Mutations in a minibinder against a Cardiobacterium DUF1007 family protein

The target was a DUF1007 family protein from Cardiobacterium.

Target sequence: MKTPLLLLLYPALALAHPHQWIDLRITPETDASGALIALHESWEFDPYSSEVLLQRNQDAVALAQFKKDIDQFFADQRGFTYSQTLTFAAPRDTKIDTSGGILRYHYTLPLTQPARGALQFKIYENSYYMDVTYAADQTKQWDNGCRLTIREANPSAEEEELAASFDQNAQAPAGLGAVFAQTSELQCSE

Starting binder sequence: SFFYILPVKIGGKPRFYPVFLPPSYIRKIRKSSSMEKLQEFVKKNPGDPEKIQKFAEELYKELQ

Predicted structure:
């Protein structure tokens, strides 16, 4: 006899956003004058998400298609909010790393113009399907003169309840991820 | 409502256990020695989700 597949799936998977937990790492690139010209970003997926995604993409053909899919997802869903006007060129050197069974997605995000002074921004995924926070080992001072300060998000109880209202099948409003994002200040030049 | 799927090695193989906490708590546990404490508790109590959840909640209180 047929058991309704929907009844077997809902109790196990009908839980709130977020569904993936990301350890973010950034490295600032500067020109000879000390101005910021690019961000190198690494998005490390939590072990469960890594296991599930890599199990689905074990052979080279499947992994190549997954790379295309993740490139498109980041182009569509990656959020980035600035206190100053900055313009980025297209990401370059996009790469998947699966070392140790952990999925990491890397790219370089060039600025179209060098940036000076203190830059305040958030890095997040728009729908809050992913919770994005800096890794515990995130470097905060570099030999090129850059310094990073990280401030925690402070979402209200109402904002947390809003996120809780979206299960894995719901479409959350754009920008929900920014509510939960840490605020970064990056200073590479005076 | 919010949850993290905790990885625990049992017999050399990863097993996965849900814990339900606010995002701020999950962020703190993921970034601290509290993750290792929670993993060790699960190794000693793998068939008891209610004990696991209560212990996760107690670790949060200690982080306050």

All structures and binding effects described here were predicted by computation, and none was measured.

Trial 1 made F20V and R30Y in the starting binder, the first parent sequence. Phe20, on the second strand, had no stable target contact, while Arg30, on the first helix, lay against target Trp21 and formed a salt bridge with Asp23. Predicted affinity fell sharply, and the variant could not be placed reliably on the target. Tyrosine cannot replace arginine's charge, a plausible cause, although the smaller Val20 may also have disturbed the binder's fold.

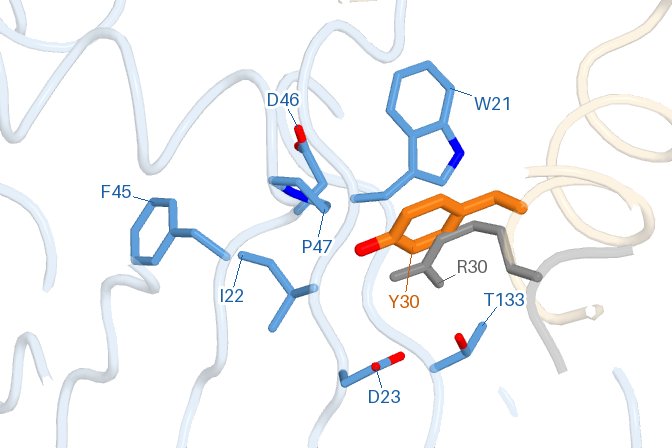
R30Y is shown with the old side chain in gray, the new one in orange and target residues, including Trp21, Asp23 and Thr133, in blue. Throughout, dashed lines are the polar contacts of just the one model drawn; the description keeps to bonds found in a majority of the models.

Trial 2 combined S1V with F16L. Binder Ser1 grazed target Ala16 and Ala164, and Phe16, on the second strand, rested against target Pro47, Tyr48 and Glu51. The pair was predicted to destabilize the complex greatly. No dependable binding mode emerged, but leucine may have covered this helical patch less well than a flat ring.

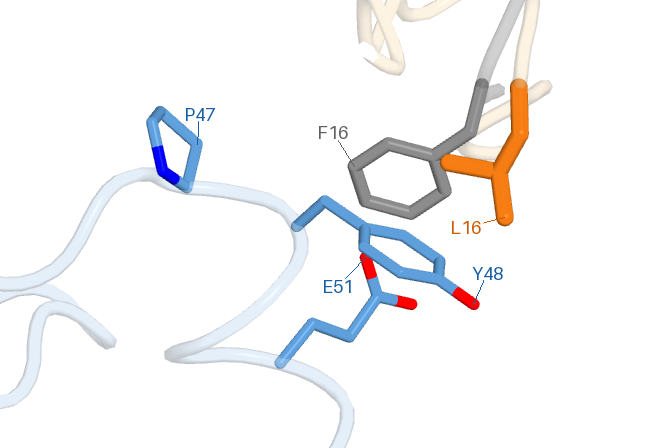
F16L is shown beside target Pro47, Tyr48 and Glu51.

In trial 3, Y4E and R30Q replaced two binder residues that touched target Trp21, with Arg30 also pairing with target Asp23. Predicted affinity decreased steeply, leaving the binder's position uncertain. Losing both an aromatic neighbor for the tryptophan and a positive partner for the aspartate probably contributed.

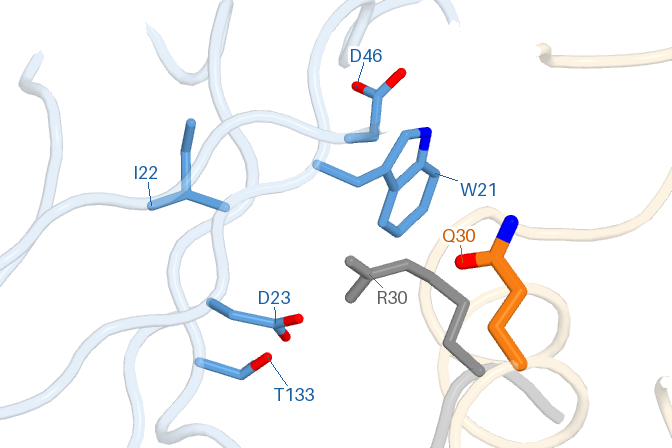
R30Q is overlaid on the parent's pose near target Trp21, Asp23 and Thr133.

Trial 4 introduced F2Y and F3M. Phe2, in the binder's N-terminal loop, contacted target Pro18, Ala163 and Ala164, and Phe3, on the first strand, made a backbone hydrogen bond to target Trp21. Predicted affinity fell. Tyr2 touched target Ala16, Pro18 and Ala164 and hydrogen-bonded to the backbone of Glu160 and Ala164, but Met3 held no lasting contact. The new bonds apparently did not make up for loosening the strand.

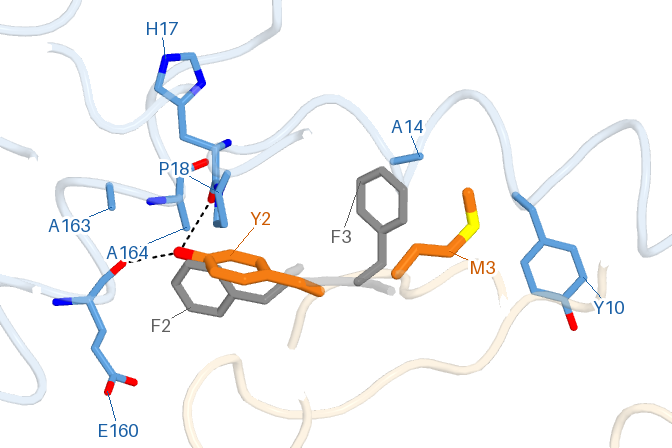
F2Y and F3M appear with target residues including Pro18, Glu160, Ala163 and Ala164.

Trial 5 altered the first helix with P23S and R27F. Binder Pro23 sat against target Trp21, while Arg27 formed a salt bridge with target Asp131, touched Thr133 and hydrogen-bonded to the Phe180 backbone. There was a large decrease in predicted affinity, with no trustworthy arrangement of the complex. Phenylalanine can supply neither of arginine's polar interactions, and serine offers less nonpolar surface than proline, so either mutation could have been responsible.

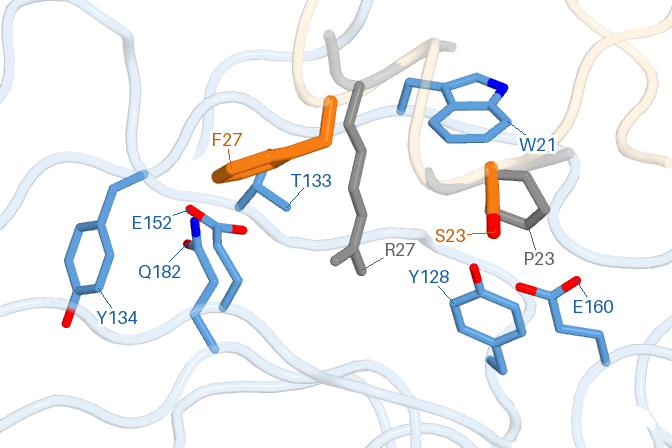
P23S and R27F are overlaid on the parent's pose near target Trp21, Tyr128 and Thr133.

Trial 6 tested F16W and I26W. Binder Phe16 covered target Pro47, Tyr48 and Glu51, and Ile26, on the first helix, leaned on target Trp21. Together the mutations were predicted to destabilize the complex severely. The new contacts could not be established, though tryptophan may have been too bulky at one or both sites.

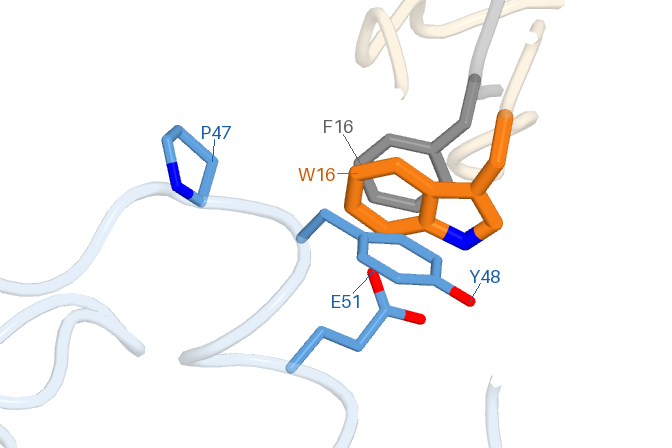
F16W is shown beside target Pro47, Tyr48 and Glu51.

Trial 7 paired F3Y with R30Y. Binder Phe3 bonded through its backbone to target Trp21, and Arg30 engaged both that tryptophan and target Asp23. Predicted affinity fell far below that of the parent sequence, and the binding geometry was unresolved. A second large loss involving R30Y cast suspicion on the missing arginine, without isolating it.

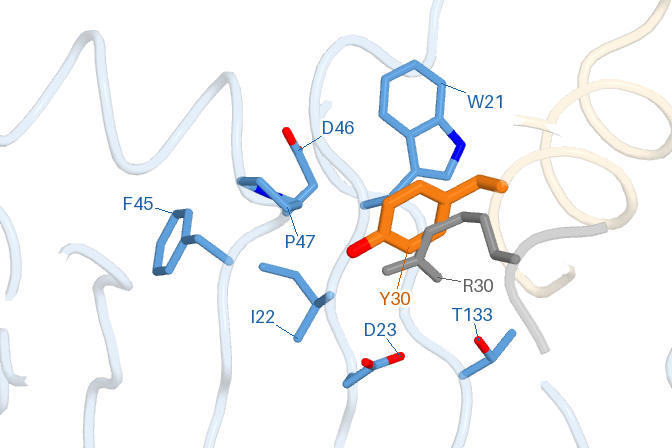
R30Y appears among target residues including Trp21, Asp23 and Thr133.

Trial 8 made F3Y and R30H, changing the same two binder contacts with target Trp21 and Asp23. Again predicted affinity decreased greatly, and the binder had no reliable placement. Histidine is shorter than arginine and mostly uncharged at neutral pH, so it was probably a poor partner for the aspartate.

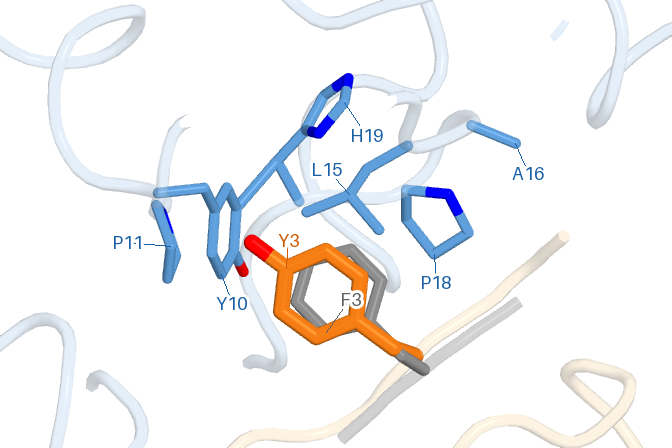
F3Y is shown near target Leu15, Ala16, Pro18 and His19.

In trial 9, F3Y accompanied K31G. Binder Phe3 made its backbone bond to target Trp21, while Lys31, on the first helix, formed a salt bridge with target Asp23 and hydrogen bonds to Thr133 and the Tyr134 backbone. Predicted affinity decreased, and the modelled complex was too uncertain to assign contacts. Glycine removes the whole lysine side chain and tends to weaken helices, either of which could explain the loss.

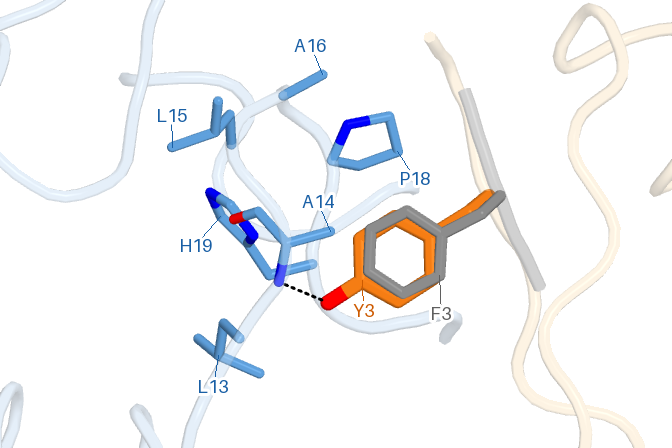
F3Y appears with target residues including Ala14, Leu15 and His19.

Trial 10 brought together F2V and F20M. Binder Phe2 lay against target Pro18, Ala163 and Ala164, whereas Phe20 had no persistent partner on the target. The mutations were predicted to destabilize the complex. Val2 reached only target Ala164, and the binder shifted: its first strand gave up contacts with target Trp21 and Tyr48 for others with Ala16 and Leu9. A large ring at position 2 may have helped hold that strand in place.

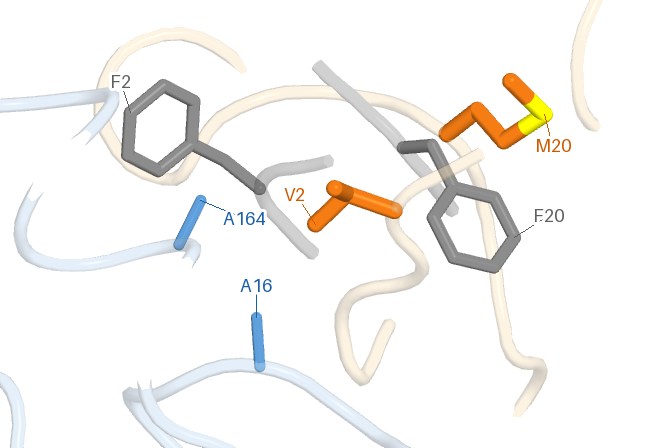
F2V and F20M are shown near target Ala16 and Ala164, with the parent overlaid on the variant's pose.

Trial 11 combined F3Y and F16Y. Binder Phe3 supplied the backbone bond to target Trp21, and Phe16 contacted target Pro47, Tyr48 and Glu51. Predicted affinity rose, and this variant became the parent sequence. Tyr3 kept the backbone bond and added contact with target Leu15. Tyr16 no longer touched target Pro47, but stayed against Tyr48 and Glu51 and hydrogen-bonded to the latter. Keeping the rings while adding hydroxyls probably suited these sites, though neither mutation could be credited alone. The result also suggested that the earlier losses involving F3Y came from replacing binder Arg30 or Lys31.

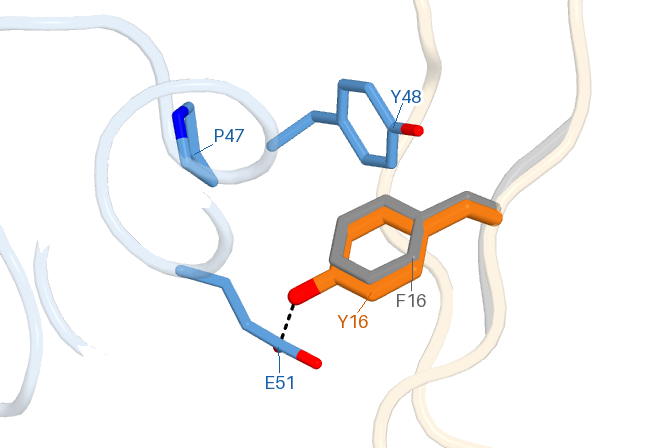
F16Y is shown beside target Pro47, Tyr48 and Glu51.

Trial 12 applied Y16K and G47D to the new parent sequence. Binder Tyr16 touched target Tyr48 and bonded to Glu51, while the loop residue Gly47 made no regular target contact. Predicted affinity fell. Lys16 retained only the contact with target Tyr48 and formed no salt bridge to Glu51, and binder Asp47 found no partner. A complementary charge thus seemed a poor substitute for the tyrosine, although replacing glycine may also have strained the loop.

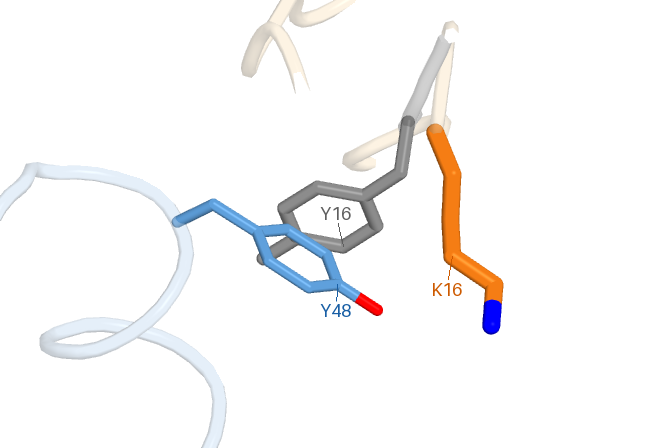
Y16K is shown near target Tyr48, with the parent overlaid on the variant's pose.

Trial 13 introduced F2D and S24I. In this parent sequence, Phe2 contacted target His17, Pro18, Tyr128, Ala163 and Ala164, and Ser24, on the first helix, had no consistent target contact. Predicted affinity decreased sharply. Asp2 touched only target Ala16 and Ala164, while Ile24 met target Glu160. The binder moved, bringing its Pro7 to target Trp21 and its Pro23 to target Pro18, and pulling Ile26 off the tryptophan. A small, charged side chain was probably ill suited to the largely nonpolar site around position 2.

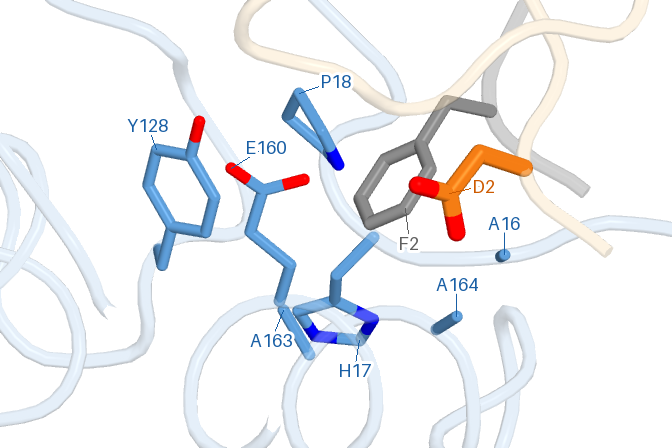
F2D appears among target residues including His17, Pro18, Tyr128 and Ala164.

Trial 14 made K9E on the binder's first strand and P22K in the loop before its first helix. Neither original residue held a stable contact with the target. Predicted affinity increased greatly, and both mutations were carried into the parent sequence. Glu9 stayed out of contact, and Lys22 only brushed target Glu160. Elsewhere, binder Ser1 gained a backbone-to-backbone hydrogen bond with target Ala16, Phe2 met that same alanine, and Tyr3 settled against target His19. Binder Phe2 and Arg27 lost their packing against target Pro18 and Phe180, respectively. Contacts at the mutated sites did not explain so large a gain, which may have come indirectly from altered loop flexibility or charge distribution.

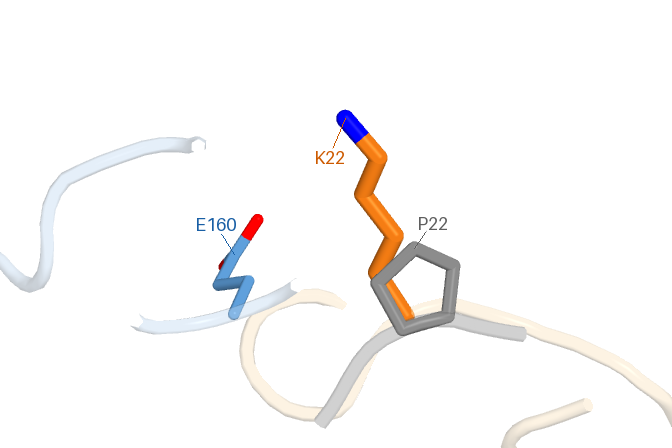
P22K is shown with target Glu160.

Trial 15 tested P7V and P14K, on the binder's first and second strands. Pro7 rested on target Pro47, and Pro14 made marginal contact with target Glu51. The pair was predicted to destabilize the complex. Val7 nevertheless reached target Pro47 and Tyr48, and Lys14 formed a salt bridge with Glu51. Binder Phe2 regained target Pro18, while Tyr3 lost its packing against target His19. These contacts did not readily account for the loss, and the prolines may have been helping to shape the strands.

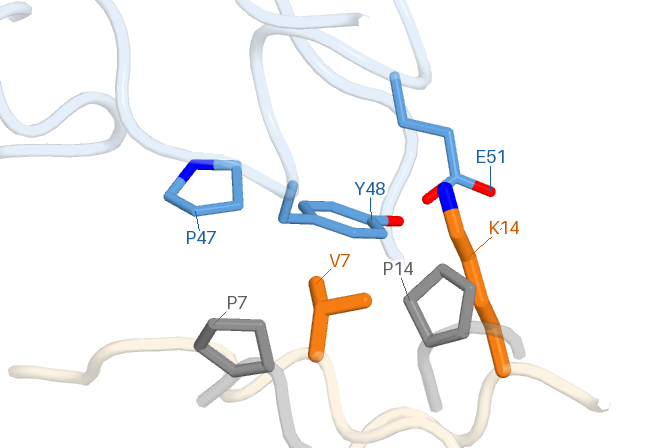
P7V and P14K are shown beside target Pro47, Tyr48 and Glu51.

Trial 16 combined F20K with S33P. Binder Phe20 lightly touched target Leu15, and Ser33, on the second helix, had no lasting target contact. Predicted affinity fell steeply. Neither new residue engaged the target, and the binder's N-terminus lost its Ser1 and Phe2 contacts with target Ala16, along with a hydrogen bond from Tyr3 to target His19. The damage may have passed through the fold, since lysine can disrupt hydrophobic packing and proline can distort a helix.

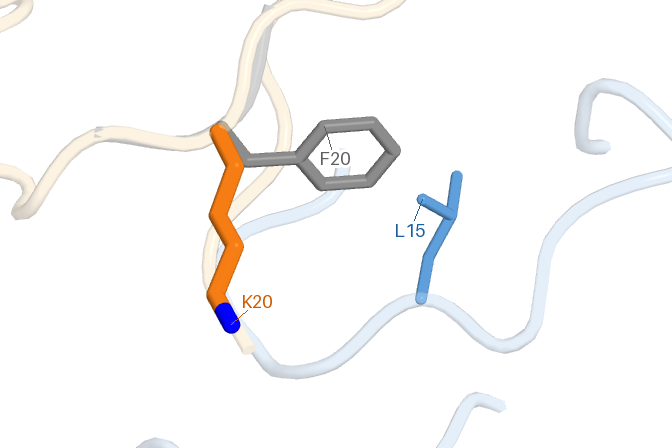
F20K is shown with target Leu15.

Trial 17 introduced Y3I and P23Y. Binder Tyr3 lay against target Leu15 and His19, hydrogen-bonded to His19 and made the backbone bond to Trp21, which binder Pro23 also touched. Predicted affinity decreased. Ile3 kept only the backbone bond, and Tyr23 contacted target Pro155, Glu160 and Phe180 instead of Trp21. Binder Phe2 picked up the tryptophan, but both it and Ser1 lost target Ala16. The new helix contacts apparently failed to offset those given up near the N-terminus.

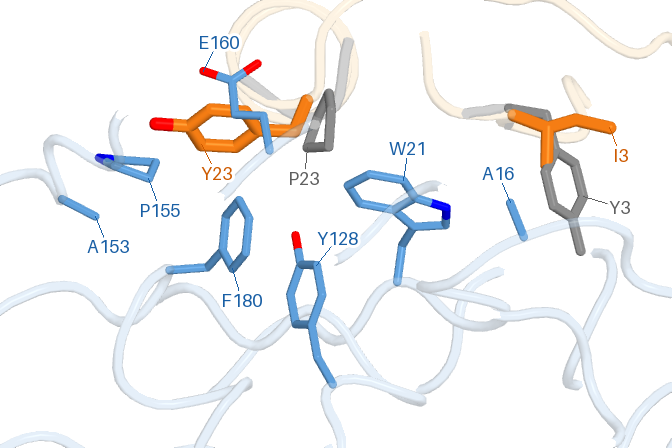
Y3I and P23Y appear with target residues including Ala16, Trp21, Pro155, Glu160 and Phe180.

The best design overall came from trial 14 and carried F3Y, K9E, F16Y and P22K. Its predicted affinity was far higher than that of the starting binder, and its interface was modelled with confidence.

Final binder sequence: SFYYILPVEIGGKPRYYPVFLKPSYIRKIRKSSSMEKLQEFVKKNPGDPEKIQKFAEELYKELQ

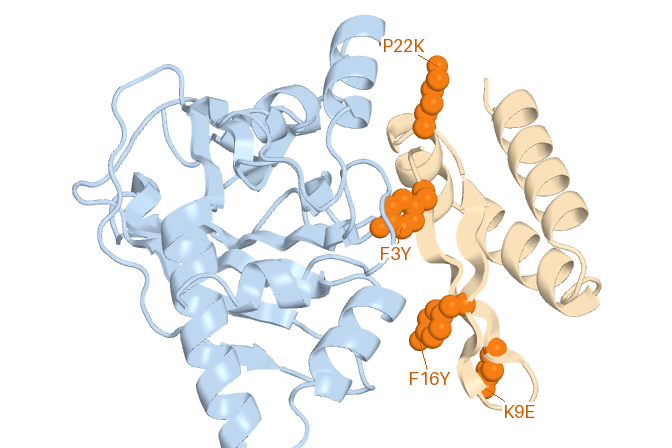
The whole final complex is shown with the target in pale blue, the binder in pale orange and the side chains that differ from the start as orange spheres.

The predictions favored a binder that surrounded target Trp21 with Tyr4, Pro23, Ile26 and Arg30 and bonded to it through the backbone at position 3. Beside that cluster, they favored long, positive side chains: Arg27 for target Asp131, and Arg30 and Lys31 for target Asp23. Aromatic residues were preferred elsewhere, with Phe2 between target Ala16, His17 and the helix bearing Ala163 and Ala164, Tyr3 against target Leu15 and His19, and Tyr16 against target Tyr48 and Glu51. Binder Ile5 and Pro7 added nonpolar cover for target Tyr48 and Pro47, and binder Glu9 and Lys22 were favored as a pair despite little direct contact.

Because every trial changed two residues, the preferences at single positions remained inferences. Within that limit, the predictions argued against removing the basic residues at binder positions 27, 30 and 31, shrinking Phe2, or putting leucine, tryptophan or lysine at position 16. They also gave reason for caution with binder Phe20 and the strand prolines, which may have supported the fold, and with any new hydrogen bond or salt bridge gained at the expense of existing contacts at position 3.